Client: The site on this acyl carrier protein from Cedecea neteri is mostly helical, with a hydrophobic patch flanked by acidic and basic side chains. How can an antibody Fv cover the patch and satisfy both kinds of charge?

The target is: MYAKLYTAIANTIADAKDLSLEDVTEETTLSELELDSLDYVEITVLVKREFGITINFAKSVKSTDITLKEFCSSILSV

The starting design is: VH: EVQLVESGGGLVQPGGSLRLSCAASGFTLNDYLMHWVRQAPGKGLEWVGWIFAEIDITDYADSVKGRFTISADTSKNTAYLQMNSLRAEDTAVYYCARQEDALDYWGQGTLVTVSS VL: DIQMTQSPSSLSASVGDRVTITCRASQDIKYYLAWYQQKPGKAPKLLIYSRDKLQSGVPSRFSGSGSGTDFTLTISSLQPEDFATYYCQQYKRNPFTFGQGTKVEIK

Predicted complex (target, then binder):
């Protein structure tokens, strides 16, 4: 579950932000990616469509200093 | 069947306010990006802004930022465009539209005229 | 902001003609391009999304092509109902922007 979720999110970010996949890693923070409101919507739609999960951003993103690993893990936490 | 119906357009003086409604049926509004797009008489299309009600995020064109507010009432499956500090250049037909990939469904539009 | 420039601004054509409309983006928008048709007094109607994908219910005489910054809408055999104004739109980045429109008129 985690690996598929991370891969889907990482690919979506790389495509949207015109980044190479080597620039998008588990240790990359949300702030380093410079995500805008449209990027967050695209991620939300992807995760709901592919995984059936509605992201709770208040729970999952308490600070944009979190890593992609932390973000993805938070999406999957019960 | 997917339908979008705008309402609330009319004549308003410069500096006035007006609220537009976009009633959606045939789909759950908060599952989609909902857009407002306007068209001044005889002119092209201009994006105004969008809302993704699921996570309550909005964005706006620079020309309306600070004056217009997009909101939604998910219990009524309706989006709103609150327009404040209206100017003559805001005169247009206002459309709401749903984004699946691109803007796949549009309402019929509602005319807003800003004139003394 | 990404500017979208359509060419031509208008054209005259006969039923059965092959019509080509171009759209240029000021920045690379990959495949995030749509084409809309608008008839007087009506809302726009989506024809093509994601550069080259045909919207459900749109006749196969419409097609999209291009990449990056240069895009084309083609109508292979113009029909009487195709006389309208056509808009391209990028949806890669906010603000979403439209071309100025191309009016297709009867010759």
């Amino acid at each position: 579950m985690y690996a598929k979720l991370y891969t889907a999110i990482a690919n979506t970010i790389a495509d949207a932000k015109d980044l190479s996949l080597e620039d998008v890693t588990e240790e990359t923070t949300l702030s380093e990616l410079e995500l805008d409101s449209l990027d967050y919507v695209e991620i939300t739609v992807l995760v709901k469509r592919e995984f059936g999960i509605t992201i709770n951003f208040a729970k999952s993103v308490k600070s944009t200093d979190i890593t992609l690993k932390e973000f993805c893990s938070s999406i999957l936490s019960v | 069947e997917v339908q979008l119906v705008e309402s609330g357009g009319g004549l308003v003086q410069p500096g006035g306010s007006l609220r537009l409604s976009c009633a959606a049926s045939g789909f759950t509004l908060n599952d989609y990006l909902m857009h407002w797009v306007r068209q001044a008489p005889g002119k092209g299309l201009e994006w105004v802004g969008w809302i993704f009600a699921e996570i309550d995020i909005t964005d706006y064109a620079d020309s309306v930022k600070g004056r217009f507010t997009i909101s939604a009432d998910t219990s009524k499956n309706t989006a709103y465009l609150q327009m404040n500090s209206l100017r003559a250049e805001d005169t247009a037909v206002y459309y709401c539209a749903r984004q699946e990939d691109a803007l796949d469904y549009w309402g019929q539009g509602t005319l807003v005229t800003v004139s003394s | 902001d990404i500017q979208m420039t359509q060419s031509p601004s208008s054209l005259s054509a006969s039923v059965g003609d092959r019509v080509t409309i171009t759209c240029r983006a000021s920045q690379d928008i990959k495949y995030y391009l749509a084409w809309y048709q608008q008839k007087p007094g009506k809302a726009p109607k989506l024809l093509i999304y994601s550069r080259d994908k045909l919207q459900s219910g749109v006749p196969s005489r419409f097609s999209g092509s291009g990449s990056g910054t240069d895009f084309t809408l083609t109508i292979s055999s113009l029909q009487p109902e195709d006389f309208a104004t056509y808009y391209c739109q990028q949806y890669k980045r906010n603000p979403f922007t439209f071309g100025q429109g191309t009016k297709v008129e009867i010759k």

Consultant: All structures and outcomes here come from computation, with nothing measured in an assay. Numbering runs sequentially along each chain; antibody residues carry VH or VL, and the rest belong to the target. Initially, VH L33, VH W50, VH F52 and VL F96 cover the patch around L38, V41 and V45. VH carboxylates meet K48, while basic VL residues face D15 and D18.

Client: What happens with VH E54S, VL K30E and VL F96M?

Consultant: The design ranks far worse than the start. VH E54 in CDR-H2 pairs with K48, VL K30 in CDR-L1 with D15 and D18, and VL F96 in CDR-L3 rests against L38. The mutant has no reliable pose. Placing glutamate beside aspartates is a plausible cause, but the mutations cannot be separated.

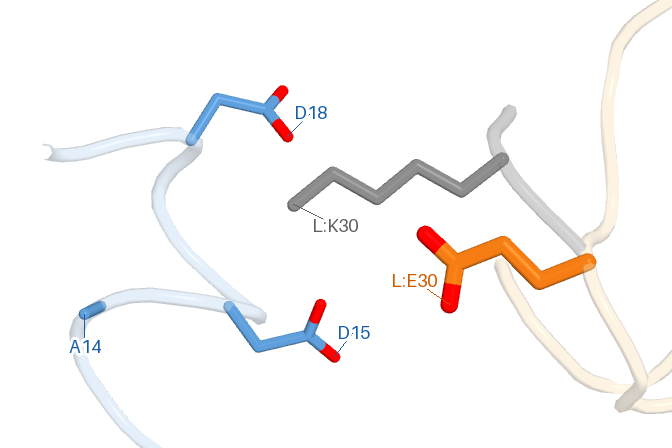
VL K30E is shown near A14, D15 and D18, with the old side chain gray, the new one orange and target residues blue. The close-ups each come from a single predicted structure, whose polar contacts are dashed; the text counts only contacts that most of the models share.

Client: And VH I55L with VL K92N?

Consultant: This is a poorer predicted binder, with an uncertain pose. VH I55 in CDR-H2 lies against T44 and F57. VL K92 in CDR-L3 hydrogen-bonds to the A16 backbone and pairs with D18, a salt bridge that neutral asparagine cannot make.

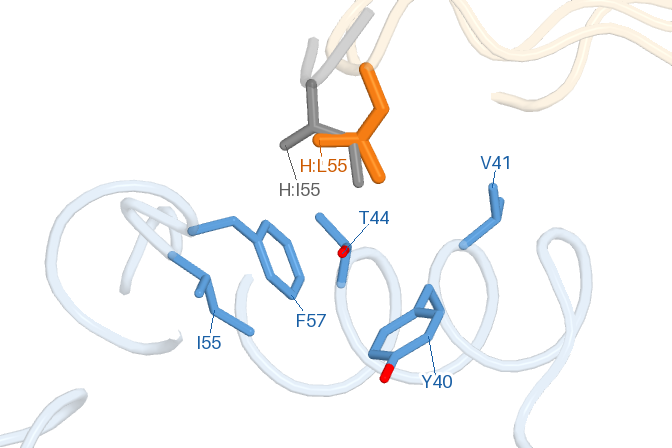
VH I55L is shown near Y40, T44 and F57.

Client: What about VH D31N, VH F52L and VH I55L?

Consultant: The modelled interaction gets much weaker, and no dependable pose emerges. VH D31 in CDR-H1 gives up the charge that pairs with K48, and VH F52 in CDR-H2 loses the ring covering V41, T44 and V45. Either could matter, as could the change beside F57.

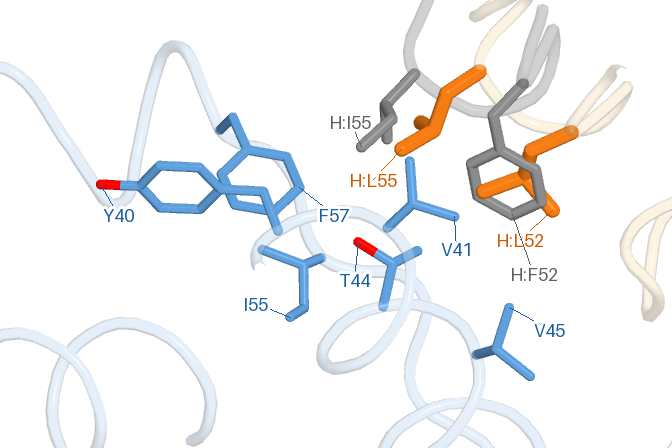
VH F52L and VH I55L are shown near V41, T44, V45 and F57.

Client: How do VH I55L and VH I57L fare together?

Consultant: They rank better, and this design becomes the current lead. VH L55 keeps F57 but leaves T44, while VH L57 stays against S37. Elsewhere, VH E100 gains a salt bridge to R49, VL Y31 settles against D15, and VH D59 loses its hydrogen bond to S37. Moving the side-chain branch points may let CDR-H2 sit differently, though neither leucine earns the credit alone.

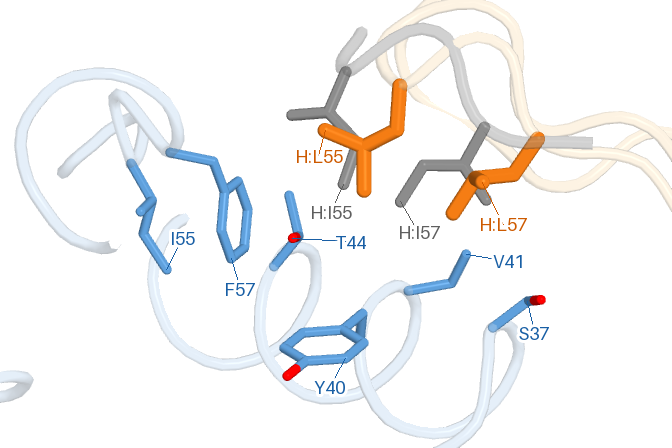
VH I55L and VH I57L are shown near S37, T44 and F57.

Client: What do VH L33V and VL K30R do?

Consultant: They are predicted to impair binding relative to the current lead. In CDR-H1, the shorter valine only grazes V41, which the leucine contacts well. The arginine keeps the D15 salt bridge but loses D18 and the hydrogen bond to the D15 backbone. Either loss could contribute.

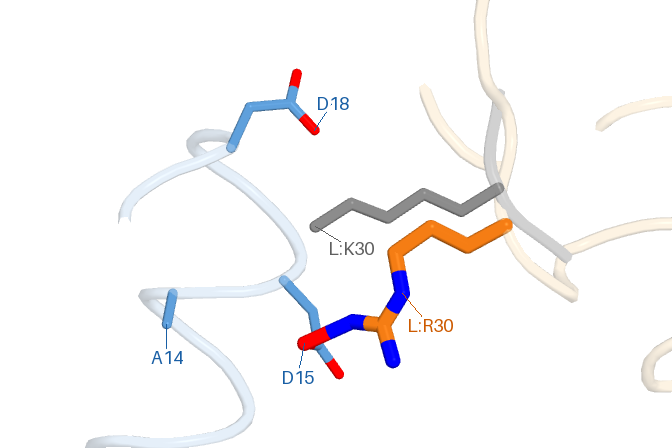
VL K30R is shown near A14, D15 and D18.

Client: And VH L33W alone?

Consultant: It is predicted to be very harmful. Leucine fits against V41, whereas tryptophan yields no trustworthy pose, perhaps because its indole is too bulky for that space.

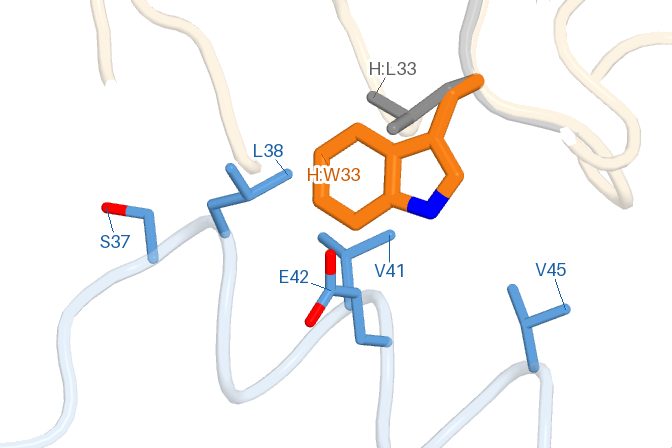
VH L33W, laid onto the earlier design's pose, is shown near L38, V41 and V45.

Client: How about VH L55I, VH E100Y and VL F96L?

Consultant: That design ranks far worse, and its placement is unresolved. The mutations reshape the side chain touching F57, remove the CDR-H3 charge paired with R49, and shrink the cover over L38. Their shares of the loss are unknown.

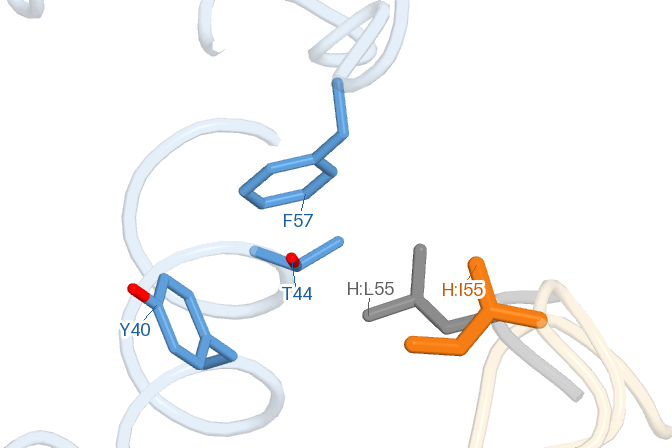
VH L55I, laid onto the earlier design's pose, is shown near Y40, T44 and F57.

Client: What does VH W50F do?

Consultant: It makes a much poorer predicted binder. The CDR-H2 tryptophan spans S37, L38 and V41, and phenylalanine gives no convincing pose. An aromatic ring alone seems insufficient.

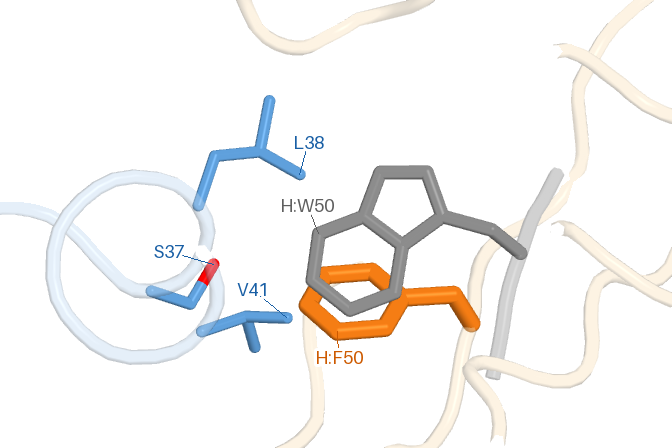
VH W50F is shown near S37, L38 and V41.

Client: And VH W50V?

Consultant: The modelled interaction gets far weaker, again without a settled pose. Valine is hydrophobic but much smaller, so both replacements suggest that this patch needs the breadth of the indole.

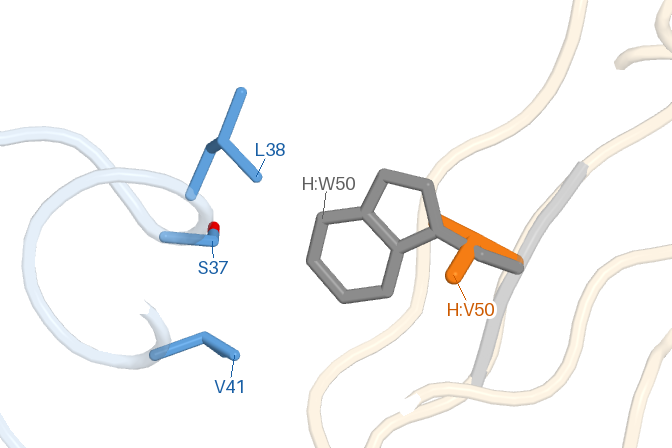
VH W50V, laid onto the earlier design's pose, is shown near S37, L38 and V41.

Client: What of VH L33A, VH L55P and VL Y32Q?

Consultant: Together they are predicted to impair binding severely, leaving the pose in doubt. Alanine shortens the reach toward V41, and proline constrains the loop beside F57. VL Y32 in CDR-L1 only brushes D15 and A16 in the current lead, so the VH mutations look likelier causes, though none is isolated.

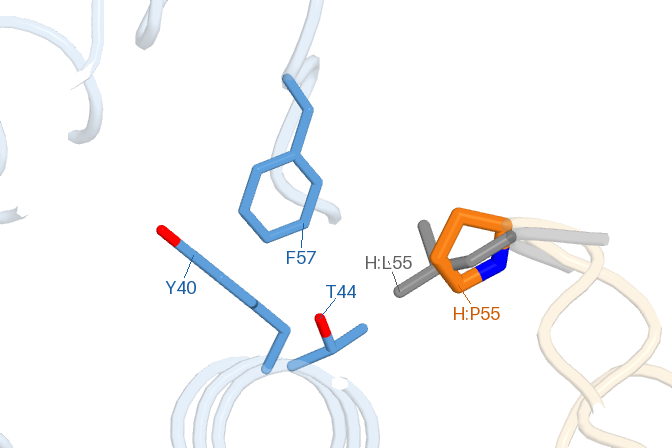
VH L55P, laid onto the earlier design's pose, is shown near Y40, T44 and F57.

Client: How does VL K92E fare?

Consultant: It ranks far worse, with no credible pose. Glutamate can neither donate lysine's hydrogen bond to the A16 backbone nor pair with D18, which probably repels it. The earlier design containing VL K92N also fits a need for positive charge here.

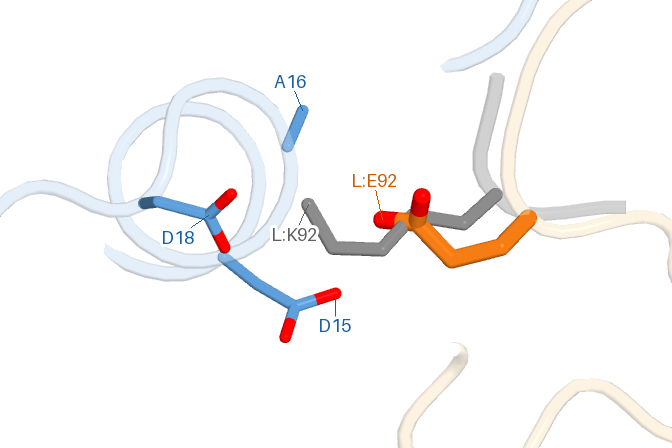
VL K92E is shown near D15, A16 and D18.

Client: And VH L55W with VH L57V?

Consultant: This pair is predicted to be very harmful, and the complex cannot be placed with confidence. Tryptophan may crowd the spot where leucine meets F57, or valine may fall short of S37.

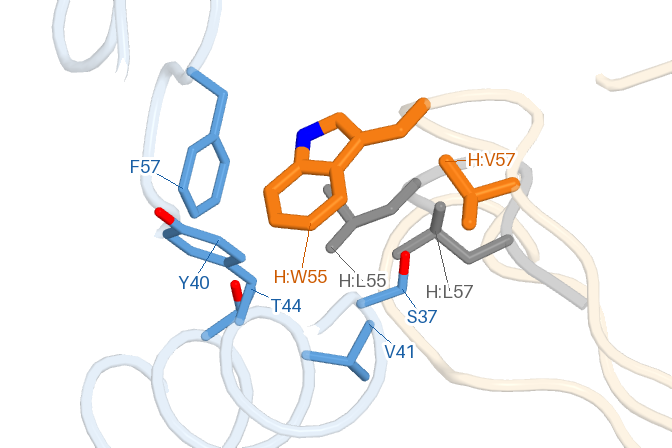
VH L55W and VH L57V, laid near S37, Y40 and F57, are shown in close-up.

Client: What happens with VL N94S?

Consultant: It is predicted to improve binding and joins the leucines in the current lead. Both asparagine and serine at this CDR-L3 position only skim L38, and VH W50 loses contact with S37. The contacts do not explain the gain.

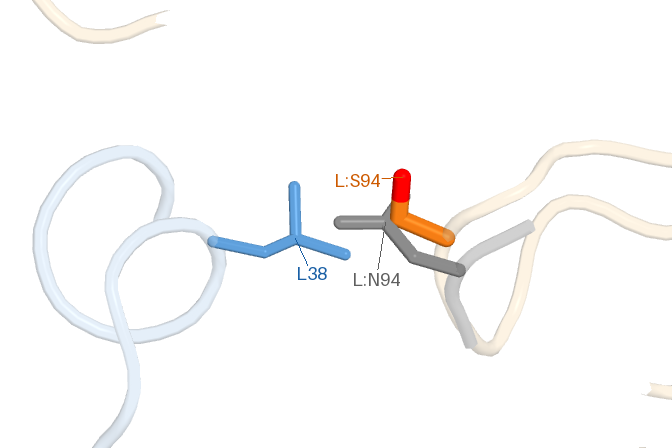
VL N94S is shown near L38.

Client: What about VH N30E, VH L103M and VH D104E?

Consultant: The design ranks better, so they all enter the current lead. Position 30 in CDR-H1 and positions 103 and 104 in CDR-H3 make no lasting target contact before or after. VH W50 regains S37, while VL K30 loses its salt bridge to D18 and VL Y32 its hold on D15. The benefit may be indirect, and its source is unclear.

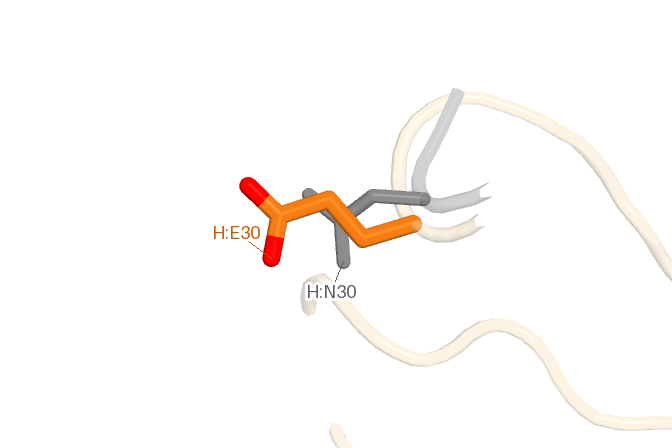
VH N30E is shown with no target residue close enough to draw.

Client: And VH L55Y, VH L57P and VL Y32I?

Consultant: The modelled interaction gets much weaker. The tyrosine keeps F57 and hydrogen-bonds to the V41 backbone, but loses leucine's contact with Y40. Proline hardly reaches S37 or V41, and isoleucine drops the light touches of VL Y32 on D15, A16 and E42. The new hydrogen bond apparently cannot offset the combined changes.

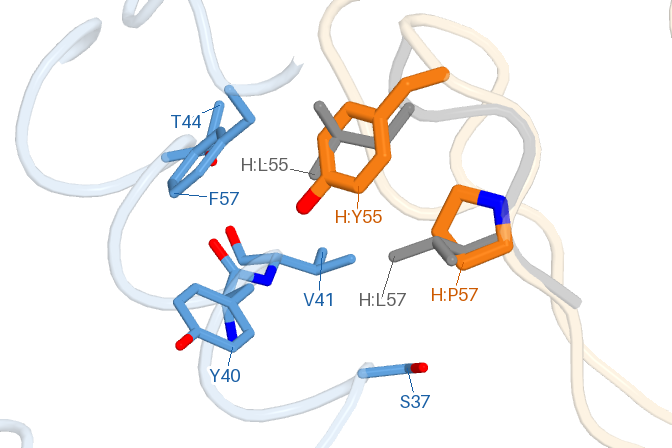
VH L55Y and VH L57P are shown near S37, Y40, V41 and F57.

Client: Which design is best overall?

Consultant: The one carrying VH N30E, VH I55L, VH I57L, VH L103M, VH D104E and VL N94S. It ranks far better than the start, and its predicted interface is confident.

Its sequence is: VH: EVQLVESGGGLVQPGGSLRLSCAASGFTLEDYLMHWVRQAPGKGLEWVGWIFAELDLTDYADSVKGRFTISADTSKNTAYLQMNSLRAEDTAVYYCARQEDAMEYWGQGTLVTVSS VL: DIQMTQSPSSLSASVGDRVTITCRASQDIKYYLAWYQQKPGKAPKLLIYSRDKLQSGVPSRFSGSGSGTDFTLTISSLQPEDFATYYCQQYKRSPFTFGQGTKVEIK

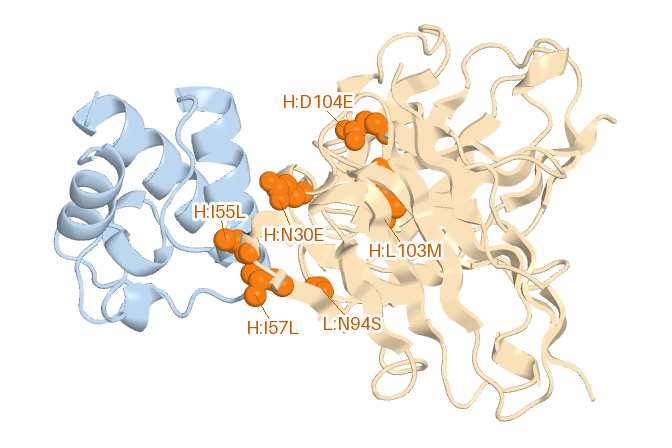
The whole final complex is shown with the target pale blue, the binder pale orange and side chains that differ from the start as orange spheres.

Client: So what does this target want from a binder?

Consultant: The predictions favor a closely fitted hydrophobic center: tryptophan at VH 50 across S37, L38 and V41, and leucine at VH 33 against V41. The best design also keeps VH F52 over V41, T44 and V45, and VL F96 on L38, with VH L55 against Y40 and F57 and VH L57 against S37. Evidence for those latter positions comes only from combined mutations.

Around that center, the predictions favor complementary charge: acidic VH D31 and VH E54 for K48, and basic VL K30, VL K92 and VL R93 for D15 and D18. VL Y31 adds a hydrogen bond to D15, and serine is preferred to asparagine at VL 94.

They argue most directly against shrinking VH W50, putting tryptophan at VH 33, or reversing the charge of VL K92. Designs with aromatic residues at VH 55, or proline at VH 55 or VH 57, also rank far worse, although other mutations accompany them.